Sequence changes in a nanobody designed against a bacterial putative Fis-like DNA-binding protein

Target, a putative Fis-like DNA-binding protein: MDTIELEPVKTNYNPNPAMSDPIQNQTLRECVHRALQNYFAQLEGHPPANVYEMVLAEIEVPLLQVVLKYTKGNQSKAAILLGLSRGTLRKKIKLYNIDQY

Starting nanobody (numbered sequentially, not by an antibody scheme): EVQLVESGGGLVQAGESLRLSCAASGSTSRIYEMGWYRQPPGKQREGVAAISDNDRTWYAESVKGRFAISKANAKNTVYLQMNSLRPEDTAVYYCKVVQSLRFYWGQGTQVTVSS

The predicted pose of the binder on its target:
Amino acid sequence: MDTIELEPVKTNYNPNPAMSDPIQNQTLRECVHRALQNYFAQLEGHPPANVYEMVLAEIEVPLLQVVLKYTKGNQSKAAILLGLSRGTLRKKIKLYNIDQY
Amino acid sequence: EVQLVESGGGLVQAGESLRLSCAASGSTSRIYEMGWYRQPPGKQREGVAAISDNDRTWYAESVKGRFAISKANAKNTVYLQMNSLRPEDTAVYYCKVVQSLRFYWGQGTQVTVSS
């Protein structure tokens, strides 16, 4: 159900709450926003740390994994598909310890 | 789902030490932080100590200098060394991990410090 609240970063209003399977019916933006709301709500006095890096890694790791699988490990083709330089892609693969084999 | 197994709680006298451990298993996703919270009798749960995947640590002021957090990466295990225990440290201690923007909790282990 949606009230007349302004949901940050949401692009779509769900007019039928009975169809609210969260994963099947949500955009990536909505999923990230909800996960962050839950994360901050659960801190209970503990200061947050590494939030930017953590969120980026949660998105970038599956992105790189899927694209590298699609290109069968070809980093040059993967870089083109991602819109990254080959150097940048190689740096991210190392940073996240992405399994190429 | 990540699963957390805690051990090391018990009854001790004031001034004594305890070492808690918590092993994480099940999920292969990166663990960004491991730590300990506690819930004293009749009070809200509060953070005690945390250690990030880059080895930065945080401590609540009430335990700073007495408690030490550490981890063994190869075992996905976090430890809490609790020295100079006081009756006010009596609480259920919960292991916590942060994985995929979610908090996962152990079932808790009782620490009781008698005077």
């Amino acid at each position: 159900m949606d009230t007349i609240e302004l949901e940050p970063v949401k692009t779509n209003y769900n007019p039928n709450p009975a169809m609210s399977d969260p994963i099947q019916n949500q955009t990536l933006r909505e999923c990230v926003h909800r996960a962050l709301q839950n994360y901050f709500a659960q801190l209970e006095g503990h200061p947050p740390a590494n939030v930017y890096e953590m969120v980026l890694a949660e998105i970038e790791v599956p992105l790189l994994q899927v694209v590298l699988k699609y290109t069968k490990g070809n980093q040059s083709k993967a870089a083109i598909l991602l819109g990254l330089s080959r150097g940048t892609l190689r740096k991210k693969i190392k940073l996240y310890n992405i399994d190429q084999y | 789902e990540v699963q957390l197994v805690e051990s090391g709680g018990g009854l001790v006298q004031a001034g004594e030490s305890l070492r808690l451990s918590c092993a994480a298993s099940g999920s292969t996703s990166r663990i960004y932080e491991m730590g300990w919270y506690r819930q004293p009798p009749g009070k809200q749960r509060e953070g005690v100590a945390a250690i990030s995947d880059n080895d930065r640590t945080w401590y609540a002021e009430s335990v700073k200098g007495r408690f030490a957090i550490s981890k063994a990466n190869a075992k996905n295990t976090v430890y809490l060394q609790m020295n100079s225990l006081r009756p006010e440290d009596t609480a259920v201690y919960y292991c916590k991990v942060v994985q995929s923007l979610r908090f996962y909790w152990g079932q808790g282990t009782q620490v009781t410090v008698s005077s």

All structures and outcomes below were predicted by computation, and none was measured in an experiment.

1. The first candidate made two changes to the starting nanobody, W58D in CDR2 and L101Y in CDR3. Trp58 had rested against target His46 and Pro47 in a loop, and Leu101 against target Met54 and Val55 in a helix. Predicted binding was reduced. The nanobody could not be placed confidently on the target, so no new contacts could be assigned, and the pairing left open which change was responsible.

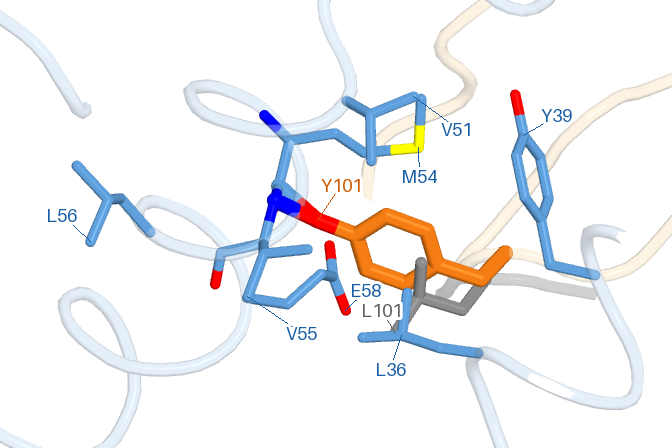
Close-up of L101Y, with the old side chain in gray, the new one in orange and target residues, including Tyr39, Met54 and Val55, in blue. Here and below, any dashes link polar atoms that lie close in one sampled model; only those that persist from model to model count as bonds in the text.

2. With the starting design still the current lead, Y32F in CDR1 was combined with N54S in CDR2. Tyr32 had lain against target Met54, while Asn54 only grazed target Asn50. The pair left predicted binding essentially unchanged and was not kept. Phe32 contacted target Glu53 and Met54, and Ser54 had no consistent partner, suggesting that neither the tyrosine hydroxyl nor the asparagine amide was essential.

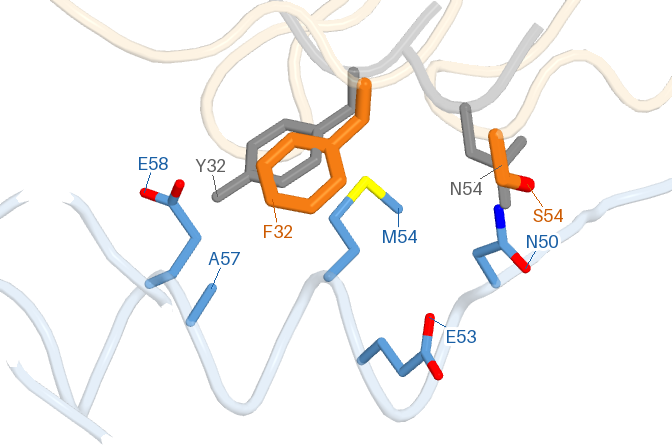
Y32F and N54S, shown with target Asn50, Glu53 and Met54.

3. L101Y was next made alone, replacing the leucine that met target Met54 and Val55. The change was predicted to diminish binding. Again no reliable arrangement of the complex emerged, so this change was unfavorable even without W58D. A long, rigid ring with a polar tip may have fitted poorly on a surface that accommodated leucine.

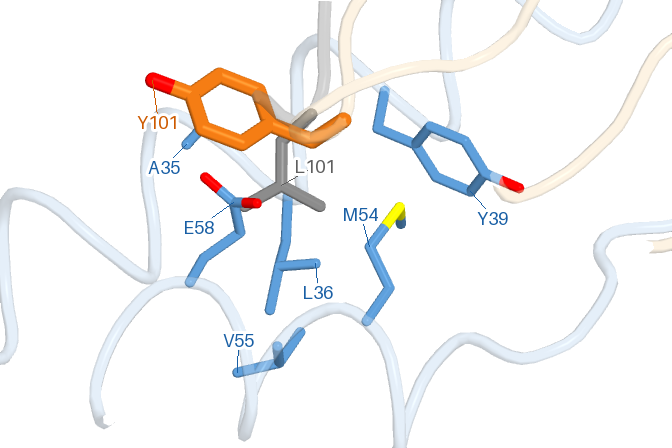
L101Y, shown with target Leu36, Tyr39, Met54 and Val55.

4. This candidate paired Y32V with F103W in CDR3. Tyr32 had touched target Met54, and Phe103 had sat against the helical target residues Tyr39 and Gln42 and the adjoining Leu43. Together the changes were expected to hurt binding. The modelled complex was too uncertain to interpret. Loss of the ring at position 32 and crowding at position 103 were both plausible causes.

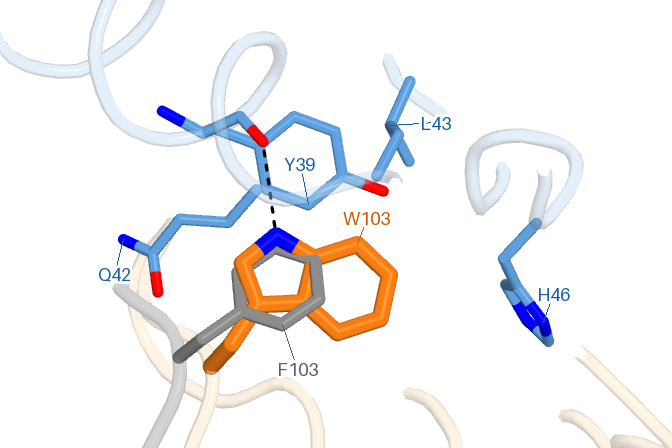
F103W, shown with target Tyr39, Gln42, Leu43 and His46.

5. E33Q replaced a CDR1 glutamate, which had hydrogen-bonded to target His46, with its neutral amide counterpart. Predicted binding improved, and the candidate became the current lead. Gln33 formed a hydrogen bond to the backbone of target Pro47. Nearby, the backbone of binder Trp36 bonded to target His46, and binder Trp58 gained contact with target Gly45. Unlike a carboxylate, an amide can donate a hydrogen bond to a backbone carbonyl, which probably seated the target loop better.

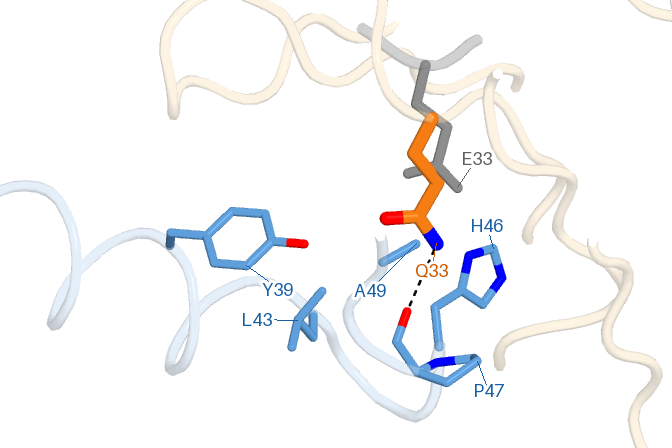
E33Q, shown with target His46, Pro47 and Ala49.

6. Two CDR2 changes, D53F and W58F, were added to the Gln33 design. Asp53 had hydrogen-bonded to target Asn50, and Trp58 had covered target Gly45, His46 and Pro47. The combination was predicted to diminish binding. Phe53 only brushed target Asn50 and Glu53, Phe58 reached just Pro47, and the hydrogen bonds from binder Gln33 and Trp36 to the loop disappeared. Either the missing polar group or the smaller ring could have loosened the interface.

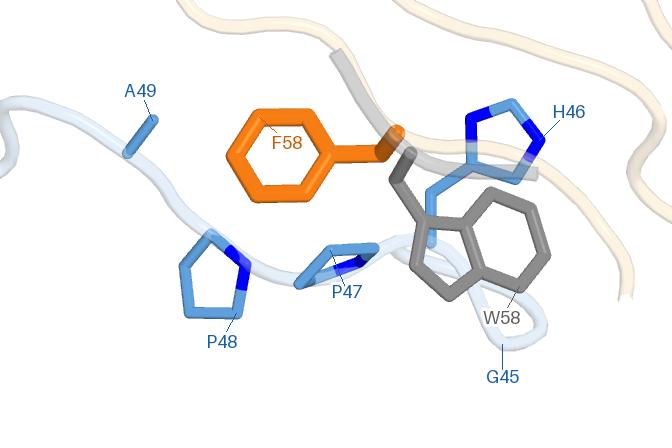
W58F, shown with target Gly45, His46 and Pro47.

7. S52Y enlarged a CDR2 serine that had made only glancing contact with target Ala49 and Asn50. Predicted binding stayed about the same, and serine was retained. Tyr52 lay against target Ala49 and took over the bond to the Pro47 backbone, while binder Gln33 switched to target Tyr39. Binder Lys96 and Trp105 gained contacts, but binder Arg30 lost its salt bridge to target Glu53, and Trp58 left target Gly45. Gains and losses appeared to cancel.

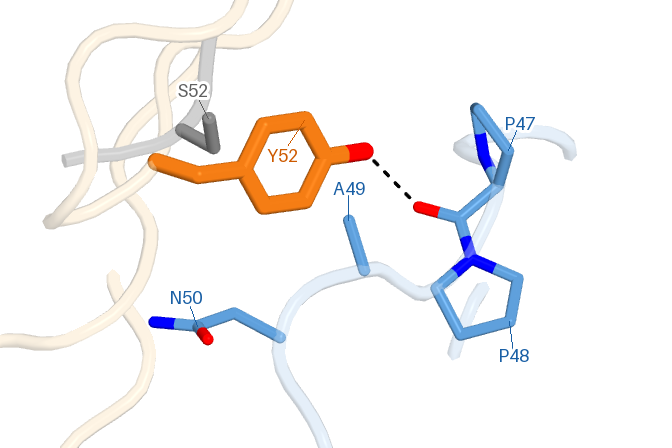
S52Y, shown with target Pro47, Ala49 and Asn50.

8. N54D put a negative charge on a CDR2 residue that, in the current lead, hydrogen-bonded to target Asn50. It was expected neither to help nor to hurt appreciably, and was not adopted. Asp54 kept only a marginal contact with Asn50, while the backbone of binder Ala49 gained a hydrogen bond to target His46. The lost bond was probably either minor or compensated.

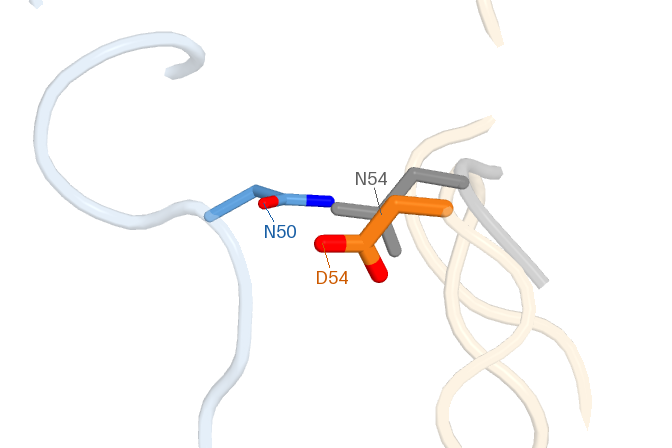
N54D, shown with target Asn50.

9. In L101D, aspartate replaced the CDR3 leucine that nestled among target Tyr39, Met54 and Val55. Predicted binding was reduced, and the complex had no dependable geometry. Although new contacts could not be read, a likely cost was stripping water from a charged group to set it against a largely nonpolar patch.

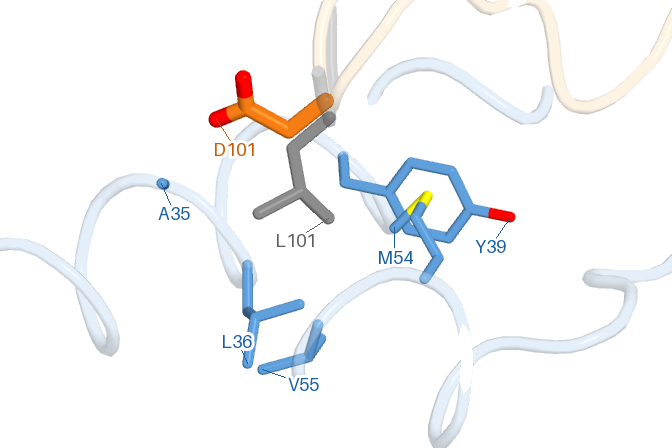
L101D, shown with target Tyr39, Met54 and Val55.

10. A50H introduced a ring in CDR2 where the alanine methyl group had touched target His46. This change was expected to hurt. His50 still contacted His46, but that target residue lost its hydrogen bonds to binder Trp36 and Tyr37, and binder Gln33 released the target Pro47 backbone. A new bond from binder Lys96 to the target Gln42 backbone evidently did not compensate. The added bulk probably displaced the loop.

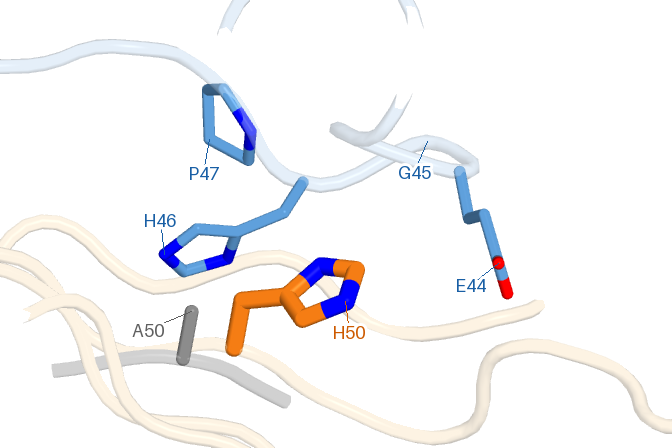
A50H, shown with target Gly45, His46 and Pro47.

11. Q33Y exchanged the glutamine bonded to the backbone of target Pro47 for an aromatic residue. The result was a reduction in predicted binding. Tyr33 scarcely reached Pro47, binder Trp36 lost its bond to target His46, and binder Val98 came away from target Met54, although binder Lys96 again bonded to target Gln42. The rigid ring seemed unable to place a donor where the flexible amide had.

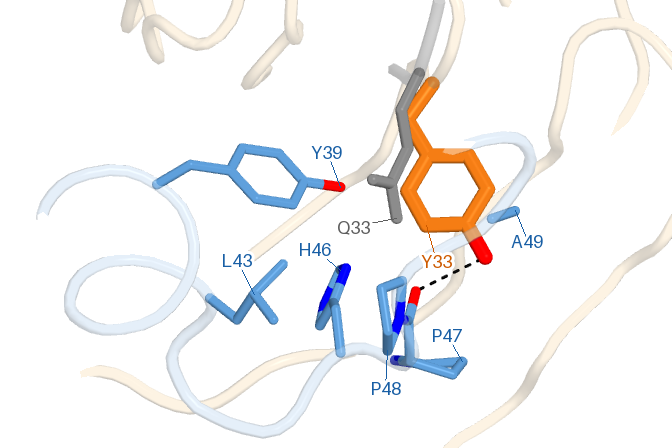
Q33Y, shown with target Tyr39, His46 and Pro47.

12. G35S in CDR1 was combined with L101F. Gly35 had lightly touched target His46, and Leu101 had contacted target Tyr39, Met54 and Val55. These changes were predicted to diminish binding. Ser35 remained marginal, while Phe101 spread over target Ala35, Leu36, Met54, Val55 and Glu58 but left Tyr39. Despite some gains elsewhere, binder Arg30 lost its salt bridge, and binder Trp36 and Tyr37 lost their bonds to target His46. Either larger side chain might have shifted the nanobody against the loop.

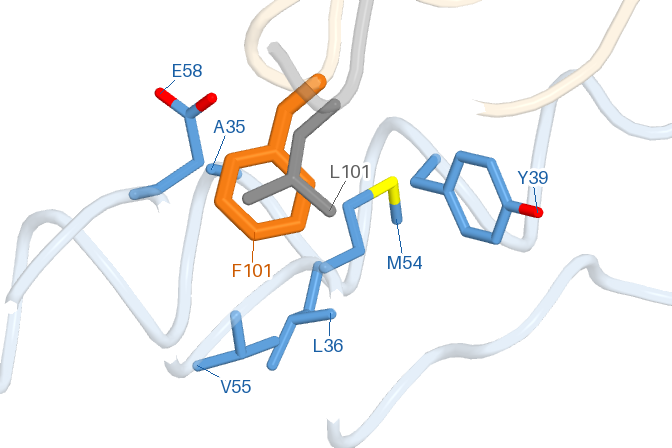
L101F, shown with target Ala35, Leu36, Tyr39 and Met54.

13. D53S and N54D altered neighboring CDR2 residues that had both hydrogen-bonded to target Asn50. The pair was predicted to boost binding and joined E33Q in the current lead. Ser53 preserved the bond to Asn50, whereas Asp54 only skimmed it. Binder Tyr32 gained contact with target Asn50 and Glu53, and binder Arg30 traded its salt bridge with Glu53 for a hydrogen bond to the target Tyr96 backbone. Because N54D alone had been neutral, the benefit probably required Ser53, by itself or together with Asp54.

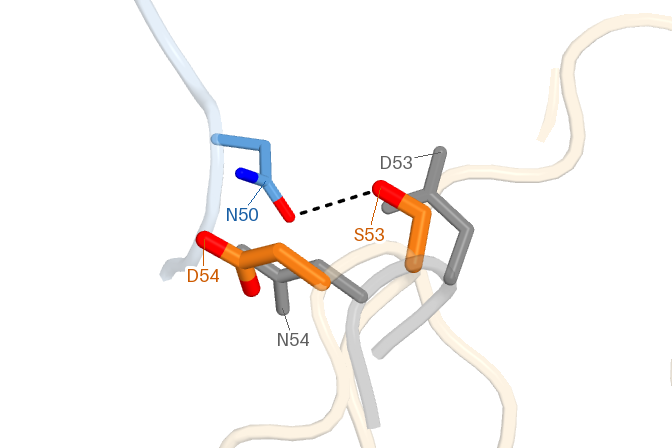
D53S and N54D, shown with target Asn50.

14. Y32W and L101I were tested on this new lead. Tyr32 had lain against target Asn50, Glu53 and Met54, and Leu101 against target Leu36, Tyr39, Met54 and Val55. Predicted binding was essentially unchanged, so neither was carried forward. Both replacements kept those contacts, with Trp32 also reaching target Ala57 and Ile101 reaching target Ala35 and Glu58. Preserving aromatic and aliphatic character, respectively, seemed sufficient, and broader contact brought no evident advantage.

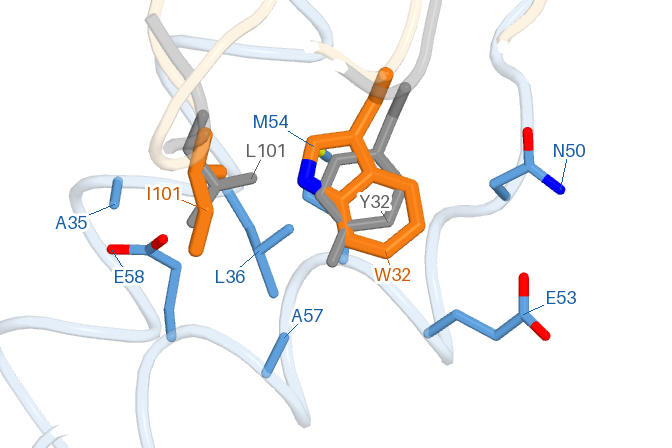
L101I and Y32W, shown with target Leu36, Glu53, Met54 and Ala57.

15. S100G removed the CDR3 hydroxyl that had hydrogen-bonded to target Glu58. Little difference in binding was predicted, and the current lead kept its serine. Gly100 made only faint contact with target Met54 and Glu58. The original bond may have been worth little because water could satisfy the glutamate about as well.

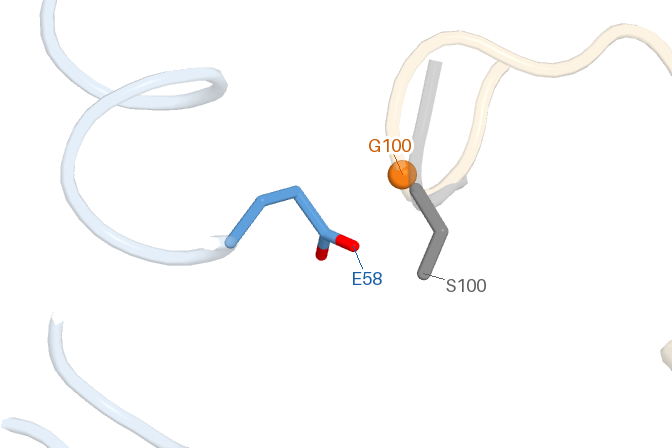
S100G, shown with target Glu58.

16. F103H substituted a polar ring for the phenyl group that had rested on target Tyr39, Gln42 and Leu43. The change was expected to help, and this candidate became the current lead. His103 maintained that packing and added a hydrogen bond to the Tyr39 backbone. Binder Leu101 reached target Ala35 and binder Trp105 reached target Glu44, though Trp58 lost contact with target Gly45. Imidazole probably suited the site by combining a flat face with a hydrogen-bonding nitrogen.

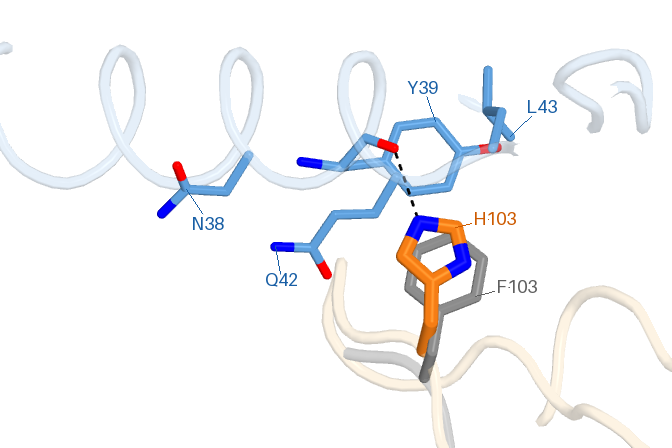
F103H, shown with target Tyr39, Gln42 and Leu43.

17. H103V placed a short, branched side chain where histidine had bonded to the target Tyr39 backbone and lain against Tyr39, Gln42 and Leu43. Predicted binding was sharply reduced. Val103 engaged only target Gln42, by packing and through its own backbone. Target His46 lost its bonds to binder Tyr37 and Ala49 and contacted binder Lys96 instead. Valine apparently lacked both the reach and the polarity to hold this region in place.

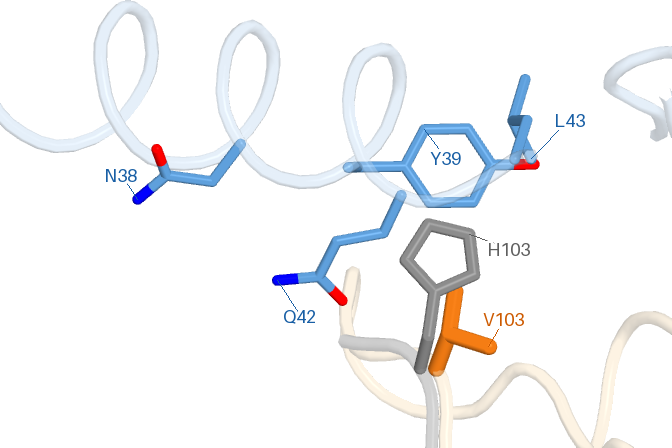
H103V, shown with target Asn38, Tyr39, Gln42 and Leu43.

18. Y32E replaced the CDR1 ring lying on target Glu53 and Met54 with an acidic side chain. It was predicted to diminish binding. Glu32 retained contact with Met54 alone. The loss of a broad aromatic surface, perhaps compounded by repulsion from target Glu53, offered a likely explanation.

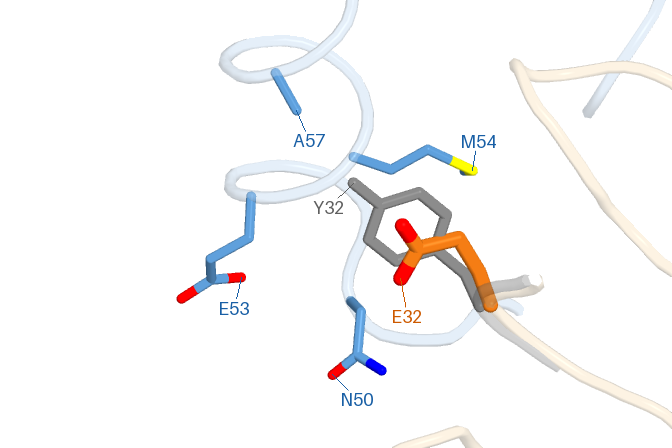
Y32E, shown with target Asn50, Glu53 and Met54.

19. H103L put leucine in place of the histidine that contacted target Tyr39, Gln42 and Leu43 and bonded to the Tyr39 backbone. This was expected to hurt binding severely. Leu103 touched Tyr39 and Gln42 but lost Leu43 and the hydrogen bond. As with valine, target His46 exchanged its bonds to binder Tyr37 and Ala49 for one to binder Lys96, and binder Arg30 now also touched target Val61. Nonpolar bulk alone seemed a poor substitute for the flat, polar ring.

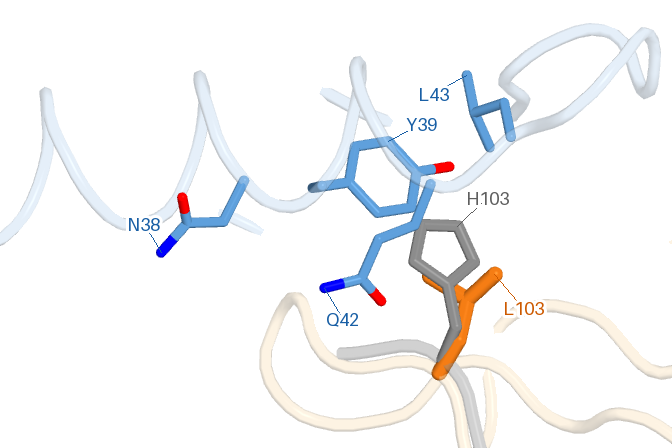
H103L, shown with target Asn38, Tyr39, Gln42 and Leu43.

The best design overall was candidate 16, carrying E33Q, D53S, N54D and F103H. Its predicted binding was greatly improved over that of the starting nanobody, and its interface was modelled with moderate confidence.

Final sequence: EVQLVESGGGLVQAGESLRLSCAASGSTSRIYQMGWYRQPPGKQREGVAAISSDDRTWYAESVKGRFAISKANAKNTVYLQMNSLRPEDTAVYYCKVVQSLRHYWGQGTQVTVSS

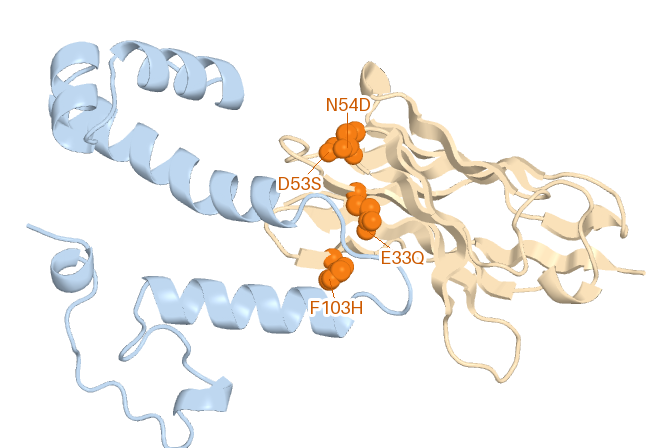
The whole final complex, with the target in pale blue, the binder in pale orange and the side chains that differ from the start as orange spheres.

Taken together, the predictions favored a binder that cradled the target loop around His46 and Pro47 while covering the adjacent helical surface at Tyr39 and Met54. At the loop, they preferred a neutral amide at binder position 33 and a small residue at 50, with Trp58 supplying a broad ring and framework Trp36, Tyr37 and Ala49 supplying hydrogen bonds. On the helices, they favored histidine at binder position 103, a medium-sized aliphatic residue such as leucine at 101 and an aromatic ring at 32. Near target Asn50, they favored serine at binder position 53, tested only alongside Asp54, while positions 52, 54 and 100 tolerated the changes tried.

The predictions most strongly disfavored valine or leucine in place of binder His103. They also argued against tyrosine or aspartate at 101, glutamate at 32, and the bulky rings tried at 33 and 50. Extra contacts did not by themselves improve predicted binding, particularly when they came at the expense of the hydrogen bonds around target His46.